# A minibinder for RNA 2',3'-cyclic phosphodiesterase

The target is RNA 2',3'-cyclic phosphodiesterase from a Clostridiaceae bacterium, possibly just one domain. Its site spans strands and loops, mixing aromatic side chains with charged ones, especially arginines.

Target sequence: MRSFIAIELDSDTKKFLSDIQHKLRLKGIKGNYSRPENFHITLKFLGDIDLSVFNKVCEIIKKVAISNKSFVLKLNRLGIFNRGKKMIIWSGLKKSNNLLKVYEDLQKELEHILPDIERRCFTPHITLLREANYTAETKDFISDLVLDYQFYAAGISLMESTRIDGKLTYIRRAYQSFEQN

Starting binder, a helical protein of 73 residues: MSEFQKKLNALFAEGDRILRDAARKAPEPVIEDAAISFFAQSGELKKTVKEKATKEEQERFESLLRRINALFQ

Modelled complex:
Amino acid sequence: MRSFIAIELDSDTKKFLSDIQHKLRLKGIKGNYSRPENFHITLKFLGDIDLSVFNKVCEIIKKVAISNKSFVLKLNRLGIFNRGKKMIIWSGLKKSNNLLKVYEDLQKELEHILPDIERRCFTPHITLLREANYTAETKDFISDLVLDYQFYAAGISLMESTRIDGKLTYIRRAYQSFEQN
Amino acid sequence: MSEFQKKLNALFAEGDRILRDAARKAPEPVIEDAAISFFAQSGELKKTVKEKATKEEQERFESLLRRINALFQ
Repeated sequence: MRSFIAIELDSDTKKFLSDIQHKLRLKGIKGNYSRPENFHITLKFLGDIDLSVFNKVCEIIKKVAISNKSFVLKLNRLGIFNRGKKMIIWSGLKKSNNLLKVYEDLQKELEHILPDIERRCFTPHITLLREANYTAETKDFISDLVLDYQFYAAGISLMESTRIDGKLTYIRRAYQSFEQN
Repeated sequence: MSEFQKKLNALFAEGDRILRDAARKAPEPVIEDAAISFFAQSGELKKTVKEKATKEEQERFESLLRRINALFQ
């Protein structure tokens, strides 16, 4: 099962980001727009895991989530990854020590069961659009967008990445909420 | 080890990992997410690399930028 650990977004946050996608569409920016139900913040990519590892990861997610309180995340500006023909537009997040602690707690626990798991650079973001067409006018429009929005990080999900009818689909396989304040 | 050196070493390790993942044909979204992180952090370090990194580190930095960028051509 191809799996990753993520923070999922609530429906209001998905709606806000979907409205940002609509503004990009109205500006004429073409590409492969992420479906709003697929919006997430990736914490760890696990690759293909078997049932034994899946069960252990579920226990790790539960352990990490209950030892952290829910916290506020704030959207930052849109970022552009422009490398030739494959432009990606994403929403950044303002620095969060709470999010970093969740990431580090996951890394430490995962090292016990996946000794080859690599520590990766962590730049949390939400991908909005892939394979986008890019112009200089597009750059100015994106840099002028204000993302004054905040939301709660509610819990940690284990997601399966699959394709259903050729469409990239993320299925929640496990979830644990953070401790309430 | 200085904070700059720790960050540069972490960036090099991430760059090597991206290239390895691409060679193993990891899913395109996985490569793209890692590249976003890599180029964001490389941008933060670029000035300091020019000022403080050894010539060999500067060459490796530029080589990784080129090779990872080529994955998206």

All structures and binding effects described here are computed, not measured. Each mutant carries one binder substitution and is compared with the parent, the best design so far, which stays in place unless a replacement is announced.

## 1. R20W

Q: What does R20W do in helix 1?

A: It is predicted to weaken binding. Binder R20 forms a salt bridge with target E118, which neutral, bulky tryptophan cannot reproduce. That loss may matter, although the mutant cannot be placed reliably.

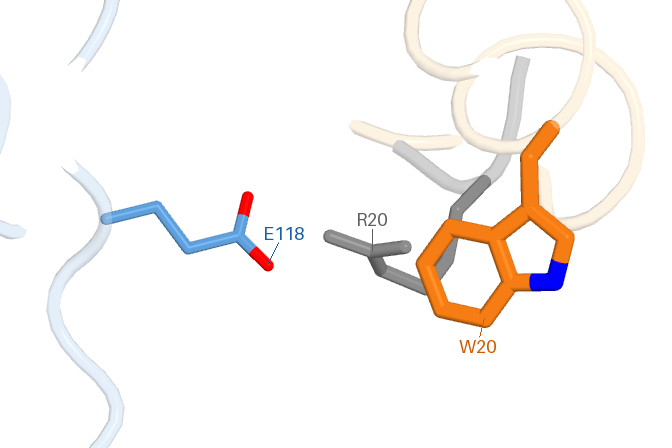
R20W near target E118, with the old side chain gray, the new one orange and target residues blue. The close-ups each come from a single predicted structure, whose polar contacts are dashed; the text follows the consensus of the predictions, so the two can differ.

## 2. S37K

Q: How does S37K fare in helix 2?

A: The calculation disfavors it. Binder S37 only grazes target C121, T123 and H125. The mutant's placement is uncertain, but a long, charged lysine may be hard to accommodate there.

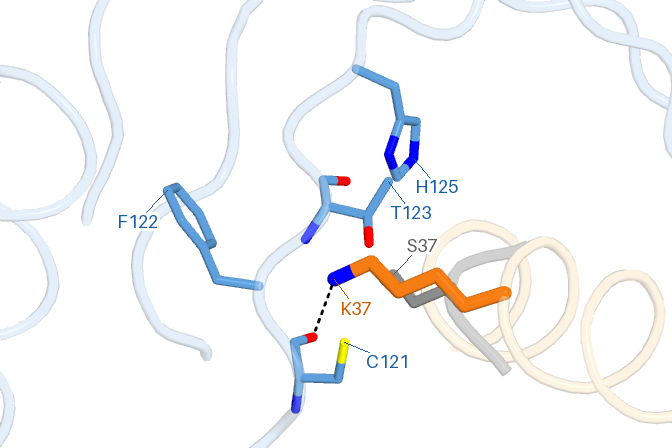
S37K with target C121, F122, T123 and H125.

## 3. R17E

Q: What follows from the charge reversal R17E in helix 1?

A: Predicted binding is about unchanged. Binder R17 lies against target E118 and R120, pairing with the former and hydrogen-bonding to the R119 backbone. The mutant docks differently, with E17 forming a salt bridge to target R83, so the tie compares different arrangements.

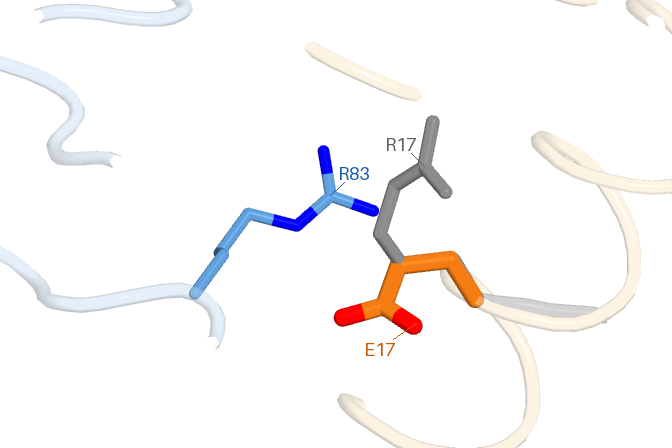
R17E with target R83, the old binder overlaid on the new pose.

## 4. A34N

Q: Does A34N in helix 2 make a difference?

A: The calculation shows no clear preference. Binder A34 just brushes target R120. No dependable arrangement emerges with asparagine, so the tie says little about its fit.

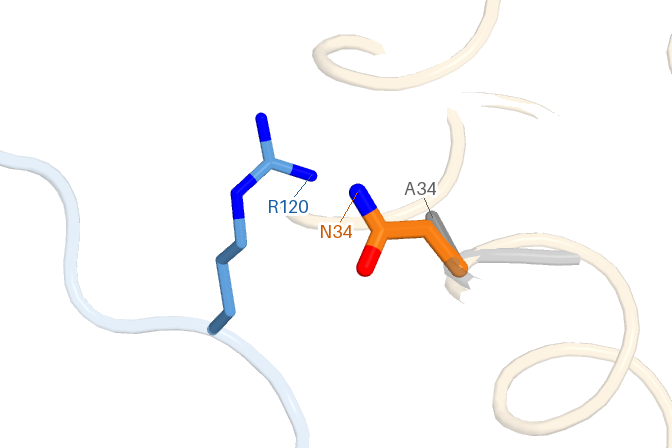
A34N with target R120, the mutant overlaid on the parent's pose.

## 5. E32K

Q: What happens with E32K in helix 2?

A: It is expected to reduce affinity. Binder E32 rests on target I88 and forms a salt bridge with R130. Lysine would plausibly repel that arginine, though the mutant's position is unresolved.

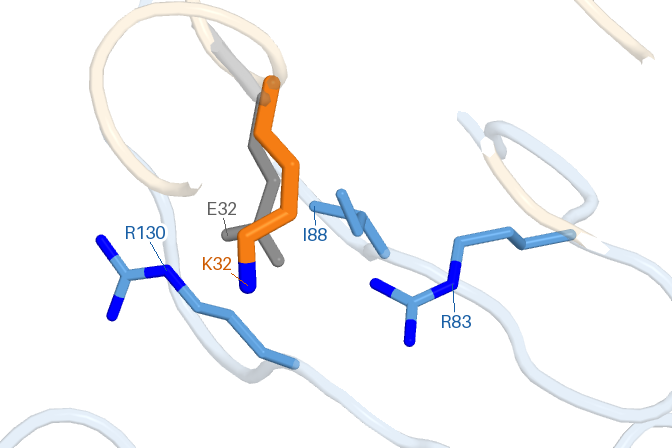
E32K with target R83, I88 and R130.

## 6. E14L

Q: What is the effect of E14L in helix 1?

A: Predicted affinity stays much the same. Binder E14 contacts target C121 and pairs with R120, whereas leucine hardly reaches R120. The binder shifts, and its R20 loses target E118, while its A10, A13 and R17 settle against target R119, E118 and F45, respectively. These gains may offset the losses.

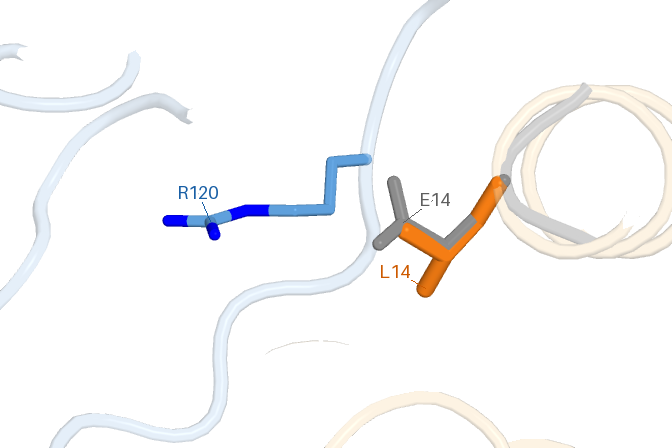
E14L with target R120, the old binder overlaid on the new pose.

## 7. E14R

Q: What about E14R at the same position?

A: The mutant is predicted to bind more weakly, and its docking is uncertain. Leucine shows that the salt bridge to target R120 can be spared, so the likelier problem is placing a positive charge beside that arginine.

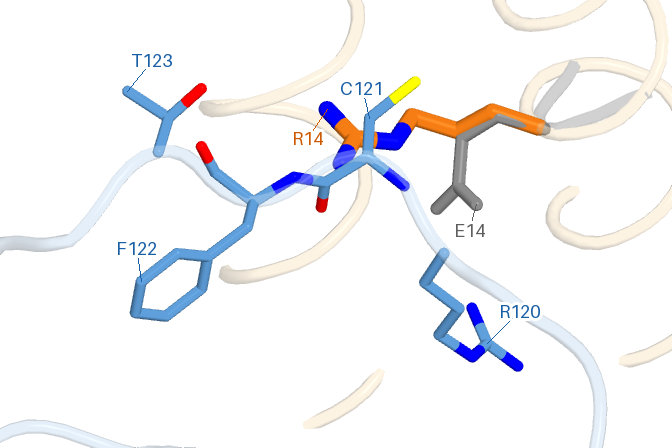
E14R with target R120, C121, F122 and T123, the mutant overlaid on the parent's pose.

## 8. I36Y

Q: What comes of I36Y in helix 2?

A: The modelled interface deteriorates. Binder I36 nestles among target F81, I88, W90 and H125. Tyrosine may be too large or polar for this mostly hydrophobic patch, but there is no trustworthy pose to confirm that.

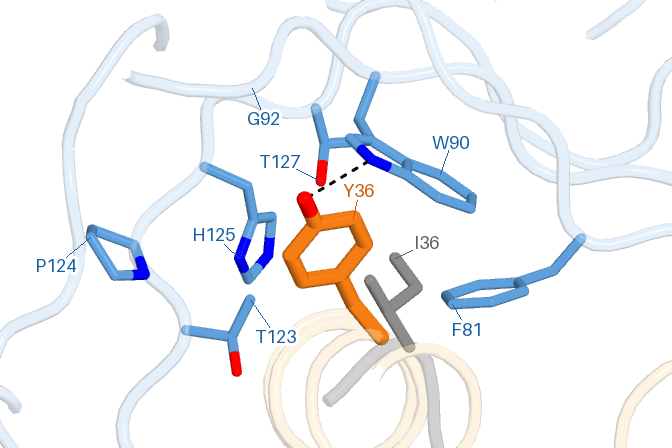
I36Y with nearby target residues, including F81, W90 and H125.

## 9. E32Y

Q: How does E32Y in helix 2 compare?

A: Little change in binding is predicted. Tyrosine keeps the contact with target I88 but gives up the salt bridge to R130. A neutral residue thus seems tolerable where a positive one does not.

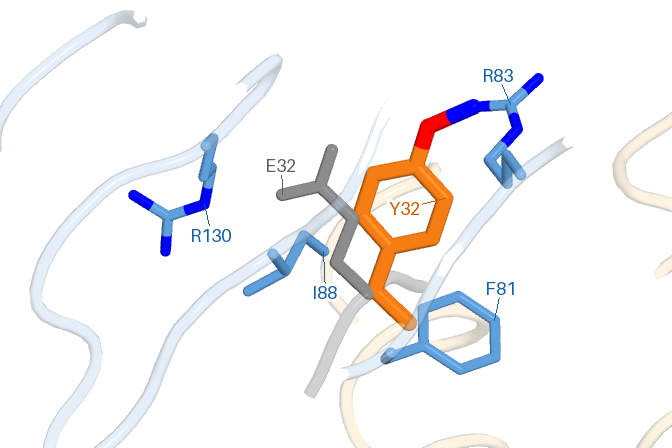
E32Y with target F81, R83, I88 and R130.

## 10. P29D

Q: What does P29D do early in helix 2?

A: It is predicted to strengthen binding greatly. Proline makes only glancing contact with target R130, while aspartate forms a salt bridge with target R2. Binder S37 also settles against target C121. The new charge pair probably drives the gain, and this mutant becomes the parent.

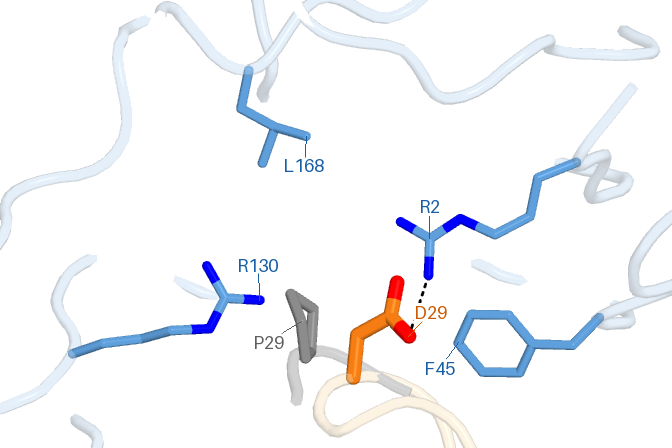
P29D with target R2, F45, R130 and L168.

## 11. E14K

Q: How does this parent respond to E14K in helix 1?

A: The calculation strongly disfavors the mutant and cannot place it reliably. In the parent, E14 pairs with target R120 and hydrogen-bonds to the C121 backbone. As with arginine, repulsion from R120 is a plausible cause.

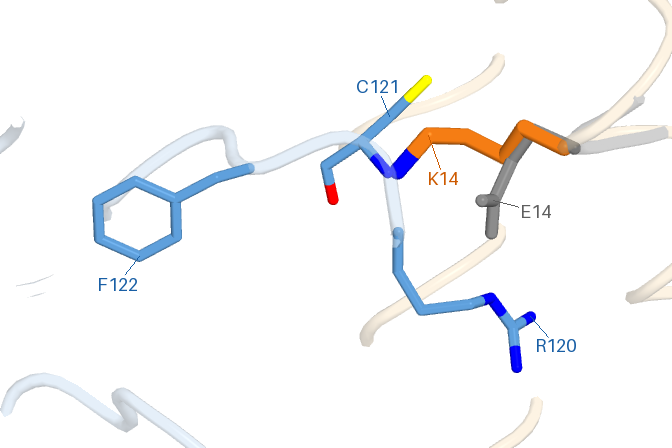
E14K with target R120, C121 and F122, the mutant overlaid on the parent's pose.

## 12. R17E

Q: What does R17E do in helix 1 with D29 present?

A: It is expected to reduce affinity sharply. Binder R17 lies along target E118 and R120 and hydrogen-bonds to the R119 backbone. Glutamate may disrupt this fit, and no convincing pose emerges. The earlier tie involves a different docking, which perhaps no longer compensates against this improved parent.

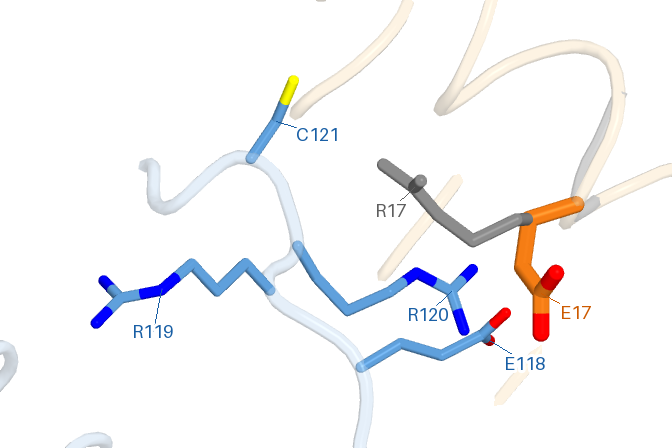
R17E with target E118, R119, R120 and C121, the mutant overlaid on the parent's pose.

## 13. A34Y

Q: What results from A34Y in helix 2?

A: The mutant is predicted to bind more tightly. Alanine scarcely meets target R120, but tyrosine lies against both R120 and F45, where a flat ring plausibly suits the guanidinium and phenyl groups. Binder S37 and A40 gain packing with target T123, though S37 loses a hydrogen bond to it. This mutant is the new parent.

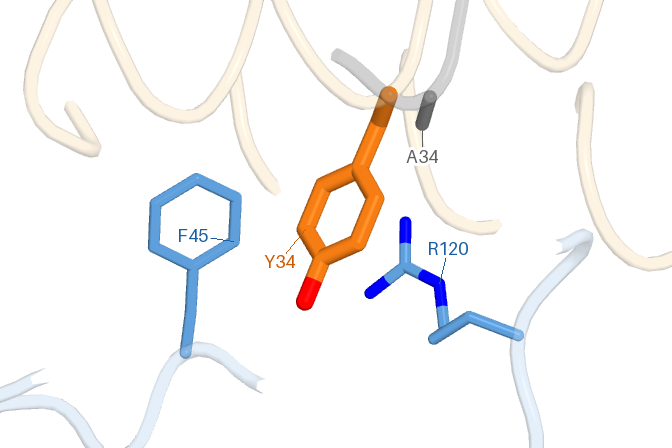
A34Y with target F45 and R120.

## 14. F39H

Q: Does F39H in helix 2 change anything?

A: The modelled interface is about as good as before. Histidine preserves phenylalanine's contact with target F81 and adds a hydrogen bond to the I80 backbone. Binder D21 also approaches the like-charged target E118, possibly cancelling any benefit.

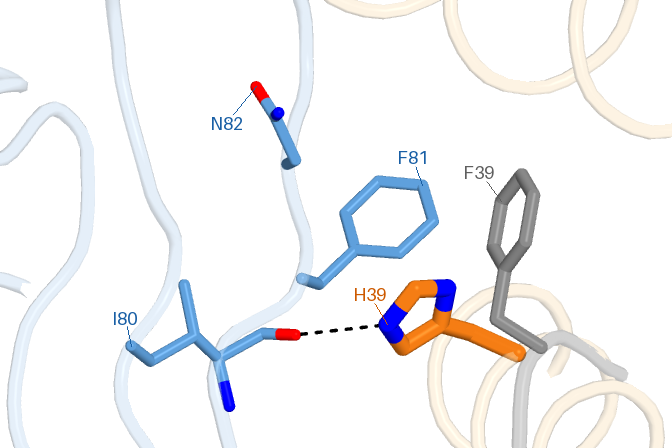
F39H with target I80, F81 and N82.

## 15. E32D

Q: What does the shorter acid of E32D do in helix 2?

A: It is expected to enhance affinity. Aspartate retains the contacts with target I88 and R130, adds packing against F81 and R83, and forms a salt bridge with R83. Binder E28 also pairs with target R83, and binder F72 rests against it. The shorter side chain may let this region fit more closely. This mutant becomes the parent.

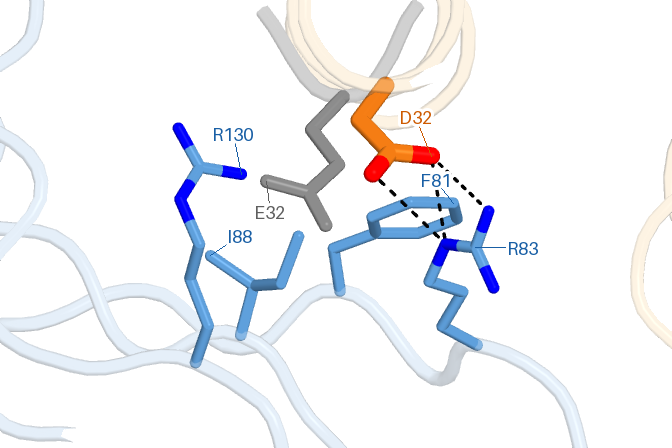
E32D with target F81, R83, I88 and R130.

## The final design

The best design combines P29D, A34Y and E32D. It has a confidently modelled interface and is predicted to bind far more tightly than the starting binder.

Final sequence: MSEFQKKLNALFAEGDRILRDAARKAPEDVIDDYAISFFAQSGELKKTVKEKATKEEQERFESLLRRINALFQ

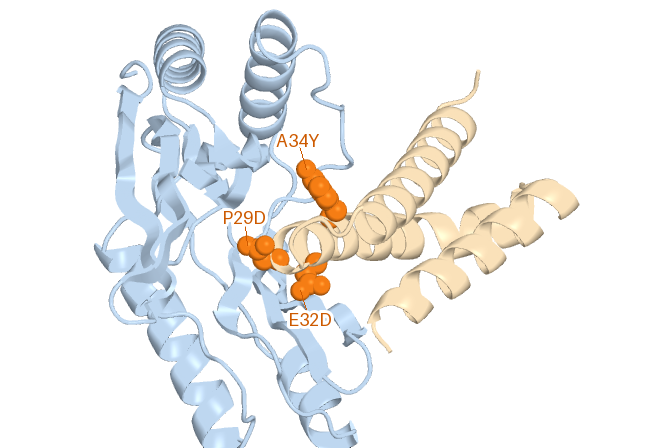
The final complex, with the target pale blue, the binder pale orange and side chains that differ from the start as orange spheres.

## What this target wants

The predictions favor acids on helix 2 facing the target's arginines: binder D29 toward R2, and D32 toward R83 and R130. They also favor tyrosine at binder position 34, against target F45 and R120. Binder I36 supplies a compact hydrophobic contact with target F81, W90 and H125, while either phenylalanine or histidine at position 39 can meet F81.

On helix 1, the calculation supports keeping binder R17 and R20 beside target E118. Binder E14 suits target R120, although leucine is tolerated with a shifted pose.

The substitutions to avoid, as predicted, are positive residues at binder positions 14 and 32, lysine at 37, tyrosine at 36, tryptophan at 20 and, once D29 is present, glutamate at 17.